The surface this binder covers is made largely of loops, with arginines standing among tyrosines, prolines and other nonpolar side chains. It belongs to a protein from Pseudomonadota annotated as regulatory protein FmdB, zinc ribbon domain-containing, and the binder is an 88-residue minibinder. Every structure and binding outcome here is a computational prediction, and none comes from an assay.

Target sequence: MVGNEEKYRRMALRRAEGYREPSPPKRPVAAAESYLVAHACFTCRKSFKVHPREEGKAKCPSCAGELHVMGRSFKAPPMKDKEQWMKVQALFAHGLRFFSYRSYPGAPKLPARFKEVERFVAEHPNHPFRVAEPNIRLQPTG

Starting binder sequence: QPVKYLPAKSEDEMDDAFRRMMRWAMKKGDPEIVERLMEIMRKINQAEAKGIPPVINKEEGSVHFPALSDEDQRFLYELLQEVKKDEQ

Predicted structure:
Amino acid sequence: MVGNEEKYRRMALRRAEGYREPSPPKRPVAAAESYLVAHACFTCRKSFKVHPREEGKAKCPSCAGELHVMGRSFKAPPMKDKEQWMKVQALFAHGLRFFSYRSYPGAPKLPARFKEVERFVAEHPNHPFRVAEPNIRLQPTG
Amino acid sequence: QPVKYLPAKSEDEMDDAFRRMMRWAMKKGDPEIVERLMEIMRKINQAEAKGIPPVINKEEGSVHFPALSDEDQRFLYELLQEVKKDEQ
Repeated sequence: MVGNEEKYRRMALRRAEGYREPSPPKRPVAAAESYLVAHACFTCRKSFKVHPREEGKAKCPSCAGELHVMGRSFKAPPMKDKEQWMKVQALFAHGLRFFSYRSYPGAPKLPARFKEVERFVAEHPNHPFRVAEPNIRLQPTG
Repeated sequence: QPVKYLPAKSEDEMDDAFRRMMRWAMKKGDPEIVERLMEIMRKINQAEAKGIPPVINKEEGSVHFPALSDEDQRFLYELLQEVKKDEQ
């Protein structure tokens, strides 16, 4: 039987070969609690639950910078914990978003420390939370 | 032919449903079910990353996934029904 990482690798390969962009919503939906999605401002080290936008990007109420969609299970580190915020931003820049492990038995746990992020991503290129394109410009600068 | 949506009244119930379905699929040892469930979950998560999250209708007690086809949404509903039968 193939290991959990191999199962995720096969999913990634099929996505690359047959991936299609998600279709637009097929019917109108009423506002609901799950419409509020965790967003983060990496400049202010704050998180906000806001309605996602089909157009444009949500803006940080503190600095007017871009808010980033983090994933439904994102739990913001304390604002003062710069190292954890750098870890989160680096993972985000590698295309990871923050979801529940309960649905992914055997998925590798995200690293505890910022310095471990690059090795983690290299060791787990097909991690199931890696659902977005990497964006090197979002890497933390310090 | 109306699409039946995955029963859940909250994000926690939705996540629990996916956990139960995935564990059930792996226990059955059917790679096609596991692979299809993984593919569907990836579509849902990719859409959320683009700002199109799941929609929970608390009055119906169901969750709609705007990025999924009707076939995918029916598959999730039916799979959870199979899981519930085995849990009783």

At the start, the binder works mainly through its first two helices. Its M14, D15, N45 and E48 converge on target R72, with the acids forming salt bridges. Binder methionines lie along target S103 to P105, and binder P53 rests against target Y35, V37 and P52.

Benchmarked against the starting design, the D70Q variant ranks about equally for predicted binding. In helix 3, binder D70 only brushes target K26, and the glutamine, in a shifted pose, only brushes target E21 and P24. The charge seems to matter little here, and the mutation is not kept.

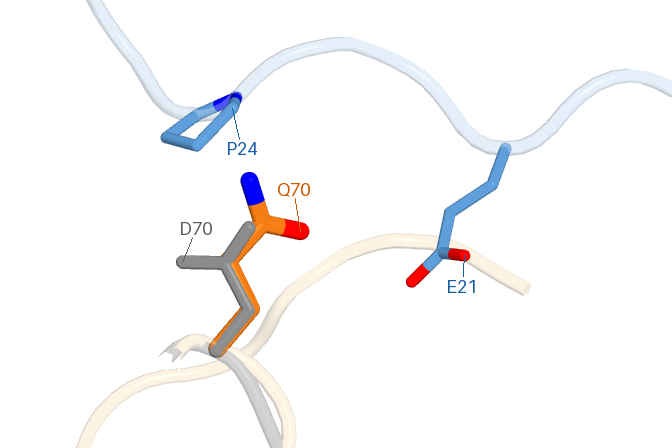
D70Q near target E21 and P24, with the old binder laid onto the new pose, the old side chain gray, the new one orange and target residues blue. Only one of the repeated predictions is pictured each time, with dashes for its possible hydrogen bonds; only those that persist from model to model count as bonds in the text.

The predicted consequence of Q46R is weakened binding. Binder Q46, in helix 2, sits against target V131, whereas the arginine hardly reaches it and the pose moves. A longer, charged side chain probably fits less well against that valine, so Q46 stays.

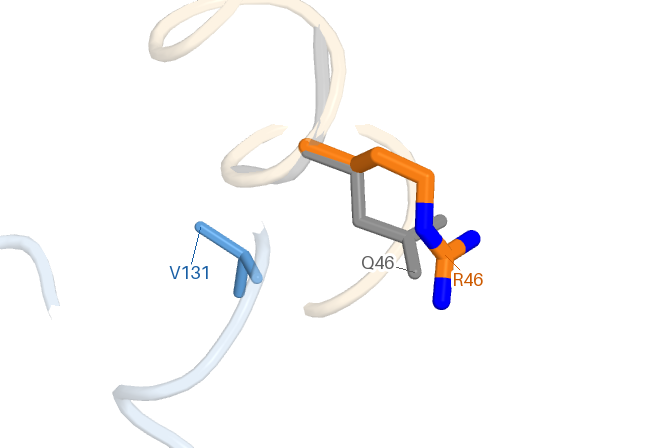
Q46R beside target V131, with the old binder laid onto the new pose.

With D15N, modelled binding goes down sharply. The helix 1 aspartate forms a salt bridge with target R72, while the asparagine merely grazes target R72 and S103 in an altered pose. The side chains are nearly the same size, which points to the lost charge as the cause.

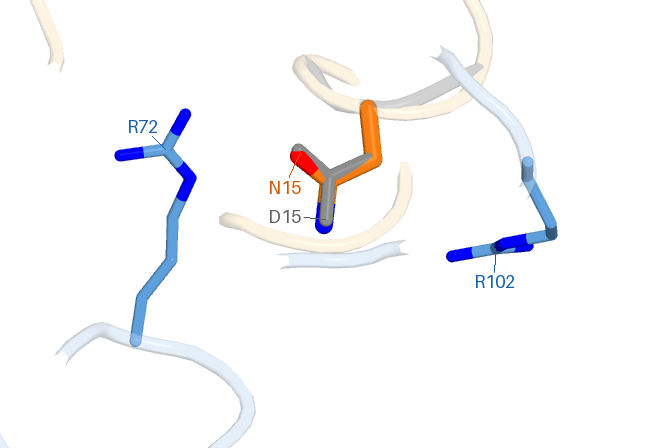
D15N with target R72 and R102, the old binder superposed on the new pose.

Together, the D15N and P53V mutations severely compromise predicted affinity. The bridge to target R72 is again missing and the pose shifts. In the binder's loop, the valine keeps the proline's contacts with target Y35 and P52 but gives up V37, which binder E48 picks up. D15N alone does comparable damage, so I can say only that the valine fails to rescue it.

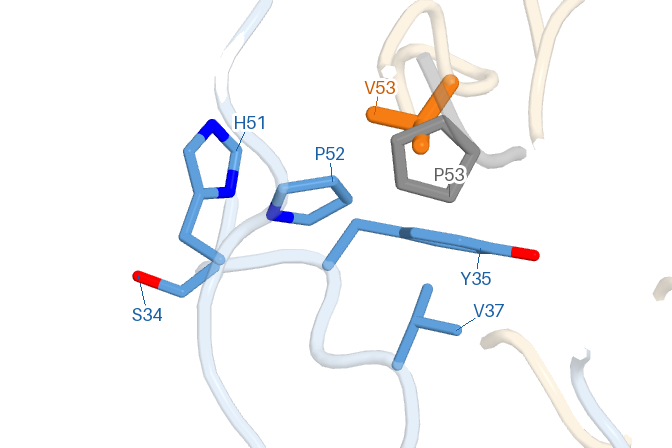
P53V among target S34, Y35, V37, H51 and P52.

Compared with the starting design, still the best so far, the K50H variant ranks lower for predicted binding. Neither lysine nor histidine at this helix 2 position holds a steady contact with the target, so the contacts don't explain the drop.

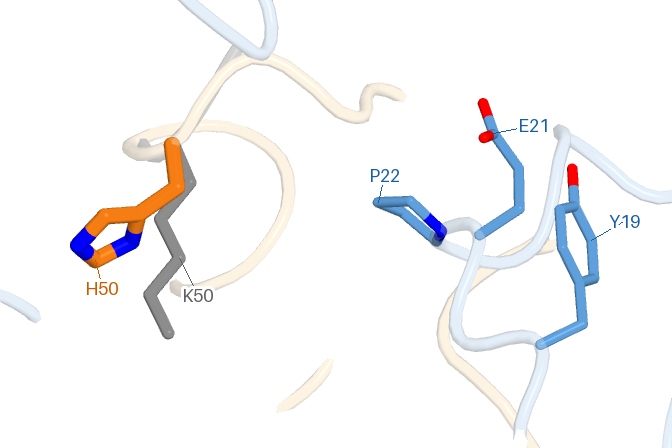
K50H shown with target Y19, E21 and P22.

R42N results in weaker computed binding. From helix 2, the arginine donates a hydrogen bond to the backbone of target R130. Asparagine is presumably too short to span that gap, and is left with a glancing contact to target R15.

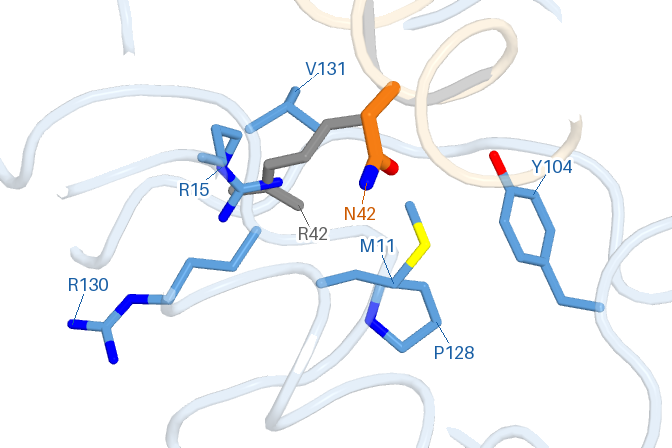
R42N with target M11, R15, Y104, P128, R130 and V131.

What happens to predicted binding with F18Y is that it falls steeply. Binder F18, in helix 1, scarcely meets target S103, and the tyrosine scarcely meets target R72, but the pose changes and binder M14 comes against target Y35. The added hydroxyl may disturb how the helix is seated, though such faint contacts cannot establish that.

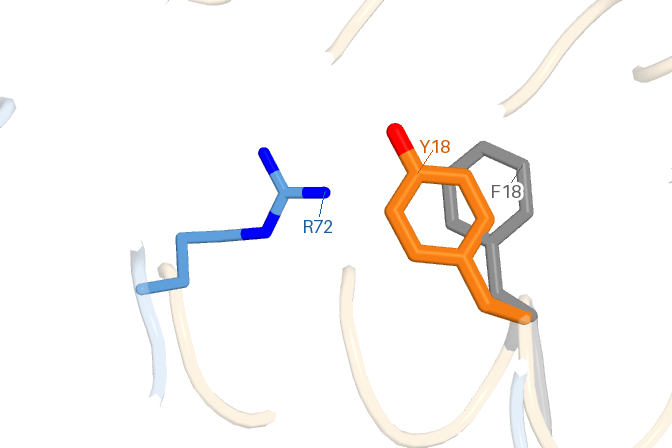
F18Y near target R72, with the old binder laid onto the new pose.

The A67T mutation spares predicted affinity for the target. This binder loop position makes no lasting contact with either side chain, so the extra bulk and hydroxyl apparently have little to act on. The starting design remains the best so far.

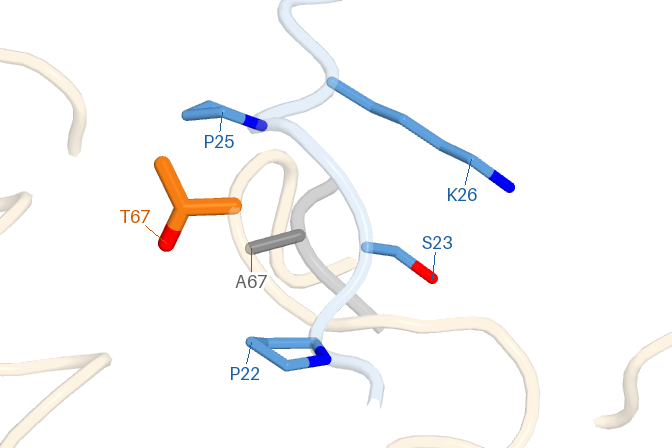
A67T shown with target P22, S23, P25 and K26.

Set against the starting design, the D30L variant ranks higher for predicted binding. In the loop between helices 1 and 2, the aspartate has no steady partner, whereas leucine lies against target Y8, whose ring suits a nonpolar neighbour. The pose shifts, bringing binder I33 onto target A12, binder R36 into a hydrogen bond with the A12 backbone, and binder K43 onto target Y19. The gain plausibly comes from this broader hold on the target's N-terminal region, and D30L is carried forward.

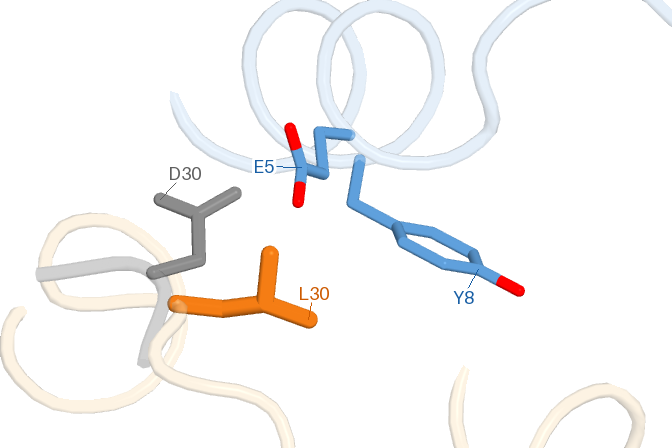
D30L with target E5 and Y8, the old binder superposed on the new pose.

On this new background, the consequence of D15L is weakened binding in the model. Leucine leans on target R102 in place of the salt bridge to target R72, while binder M14 loses R72 and binder K43 loses target Y19. Binder R19 also leaves the like-charged target R102, but that relief and the new packing evidently don't cover the cost, and D15 stays.

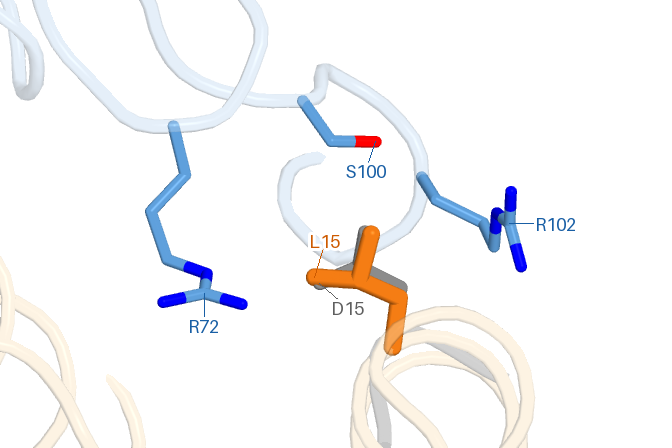
D15L among target R72, S100 and R102.

With L30K and E48K together, predicted binding goes far down. No reliable pose emerges, so I can reason only from what is removed: the leucine against target Y8, and the helix 2 glutamate that pairs with target R72 and hydrogen-bonds to its backbone. A lysine facing that arginine should be repelled, but the effects of the two mutations cannot be separated.

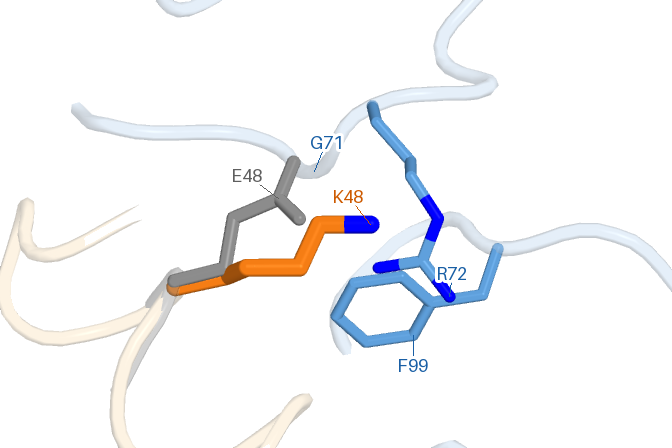
E48K with target G71, R72 and F99, the variant laid onto the earlier design's pose.

The E11P mutation boosts predicted affinity for the target. The glutamate has no stable contact, while proline settles against target Y35, and binder D15 now also packs against target R72 and S100. Proline is usually comfortable at the start of a helix, as here in helix 1, and its ring stacks well on aromatics, either of which could help. E11P joins D30L in the best design so far.

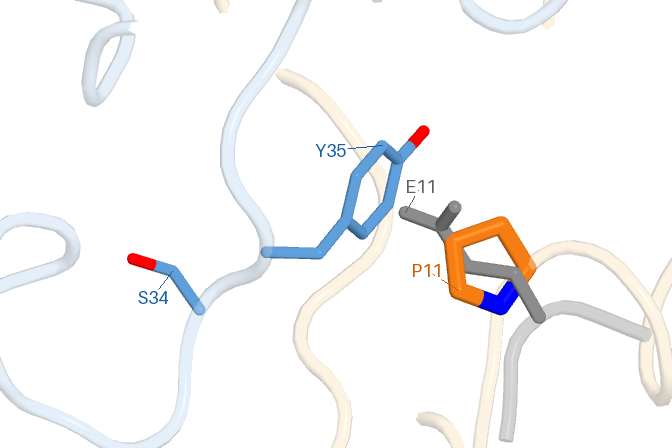
E11P beside target S34 and Y35.

Benchmarked against that design, the variant with E48F and G51I ranks far lower for predicted binding. The phenylalanine lies against target Y35, V37, V69 and R72, and the loop isoleucine against target P52, R53 and V69. However, the glutamate's salt bridge and hydrogen bonds vanish, binder M14 and D15 stop packing against target R72, and binder D12 loses its bridge to target R102. Added nonpolar contact seems a poor substitute for this polar network, although neither mutation is tested alone.

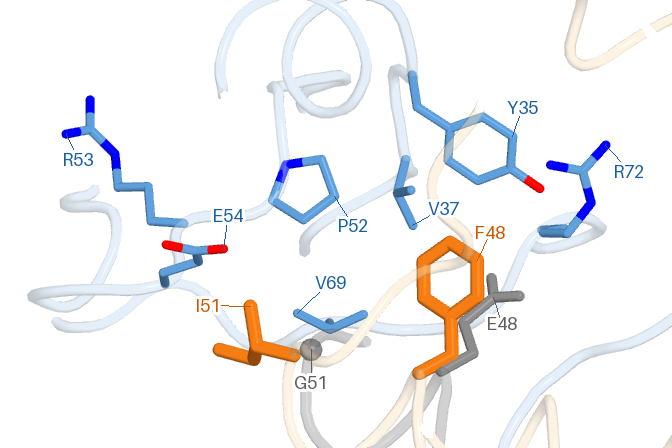
E48F and G51I with target Y35, V37, P52, R53, E54, V69 and R72.

The computed consequence of K50R with V55K is strengthened binding. Binder position 50 only skims target R53 and E54, before and after. In strand 1, the lysine keeps the valine's contact with target E33 and extends it to A32, and a positive charge may be welcome near that glutamate. Elsewhere, binder E32 gains a salt bridge to target R9, and binder E48 takes over target V37 from P53. The credit belongs to the pair, and both are carried forward.

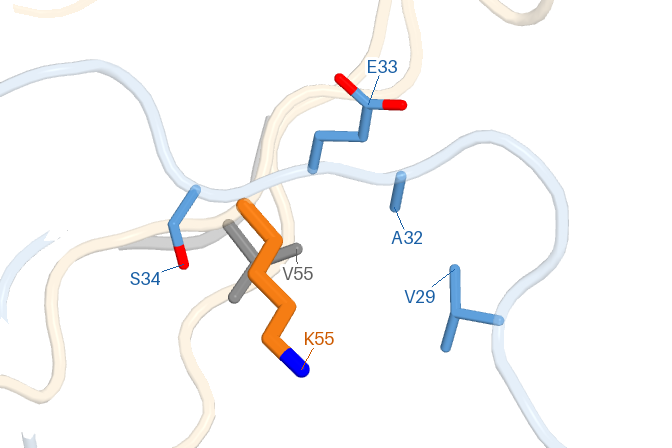
V55K alongside target V29, A32, E33 and S34.

With I56L, predicted binding stays put. Either residue in strand 1 makes a backbone-to-backbone hydrogen bond with target E33 and rests on target Y35. The swap leaves the main chain and the nonpolar bulk intact, which probably explains the tie, and I56 is retained.

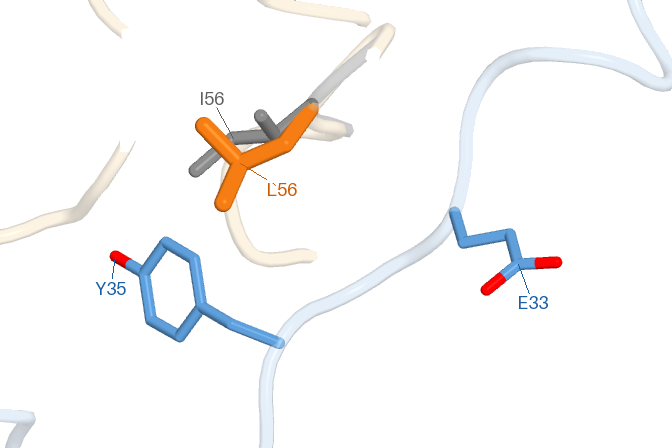
I56L beside target E33 and Y35.

The S62G mutation leaves expected affinity about where it was. The strand 2 serine has no regular partner, and glycine just grazes target P28 and V29. Binder Y5 picks up target V29 and the K26 backbone, and binder P53 regains target V37, but with no net benefit the mutation is left out.

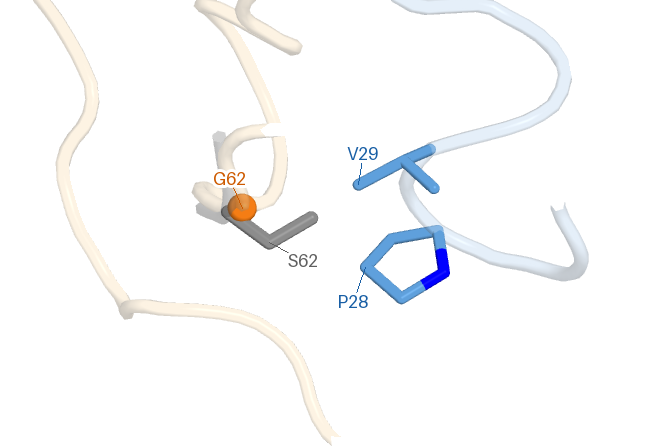
S62G near target P28 and V29.

Against the best design so far, the variant with E48Q and H64K ranks much lower for predicted binding. Glutamine loses the salt bridge to target R72 and the hydrogen bonds to its backbone and to target Y35, keeping only marginal contacts. Binder D12 also lets go of target R102, and binder D15 of target S100 and S103. Position 64, in strand 2, has no steady contact either way, so E48Q is the likelier cause, though it is not isolated.

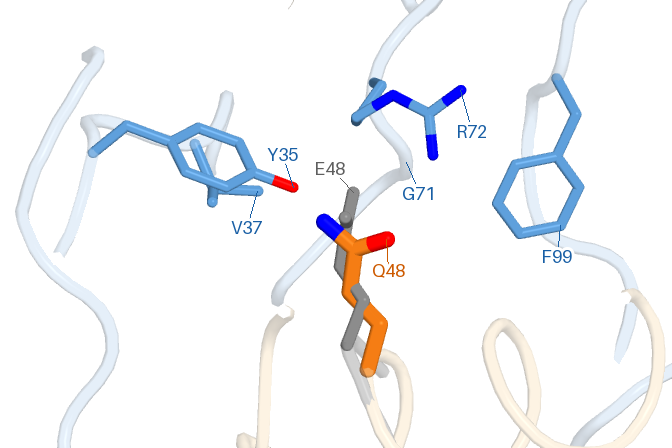
E48Q among target Y35, V37, G71, R72 and F99.

The best design overall carries E11P, D30L, K50R and V55K. It ranks far above the start for predicted binding, and its interface is modelled with confidence.

Final binder sequence: QPVKYLPAKSPDEMDDAFRRMMRWAMKKGLPEIVERLMEIMRKINQAEARGIPPKINKEEGSVHFPALSDEDQRFLYELLQEVKKDEQ

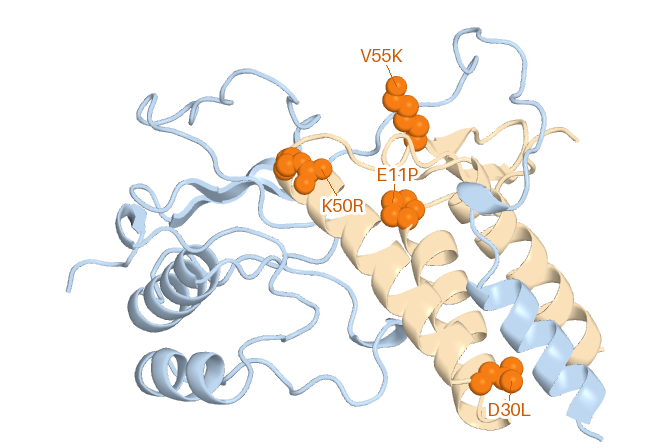
The whole final complex, with the target pale blue, the binder pale orange and the side chains that differ from the start as orange spheres.

What the predictions favor above all is negative charge around target R72, supplied by aspartate at binder position 15 and glutamate at 48. The evidence for D15 is direct, while that for E48 comes from paired mutations. Nearby, they favor a long hydrogen-bond donor at binder 42 to reach the target R130 backbone, glutamine at 46 against target V131, and phenylalanine over tyrosine at 18.

Around that centre, the predictions reward nonpolar side chains on the target's tyrosines, with binder L30 on Y8 and binder P11 on Y35. Isoleucine and leucine serve equally at binder 56, whose backbone pairs with target E33, and lysine at 55 is favored together with arginine at 50. The changes tried at binder 62, 67 and 70 make little difference. The things to avoid are histidine at binder 50 and, especially, neutralizing or reversing the acids facing target R72, or trading them for hydrophobic bulk.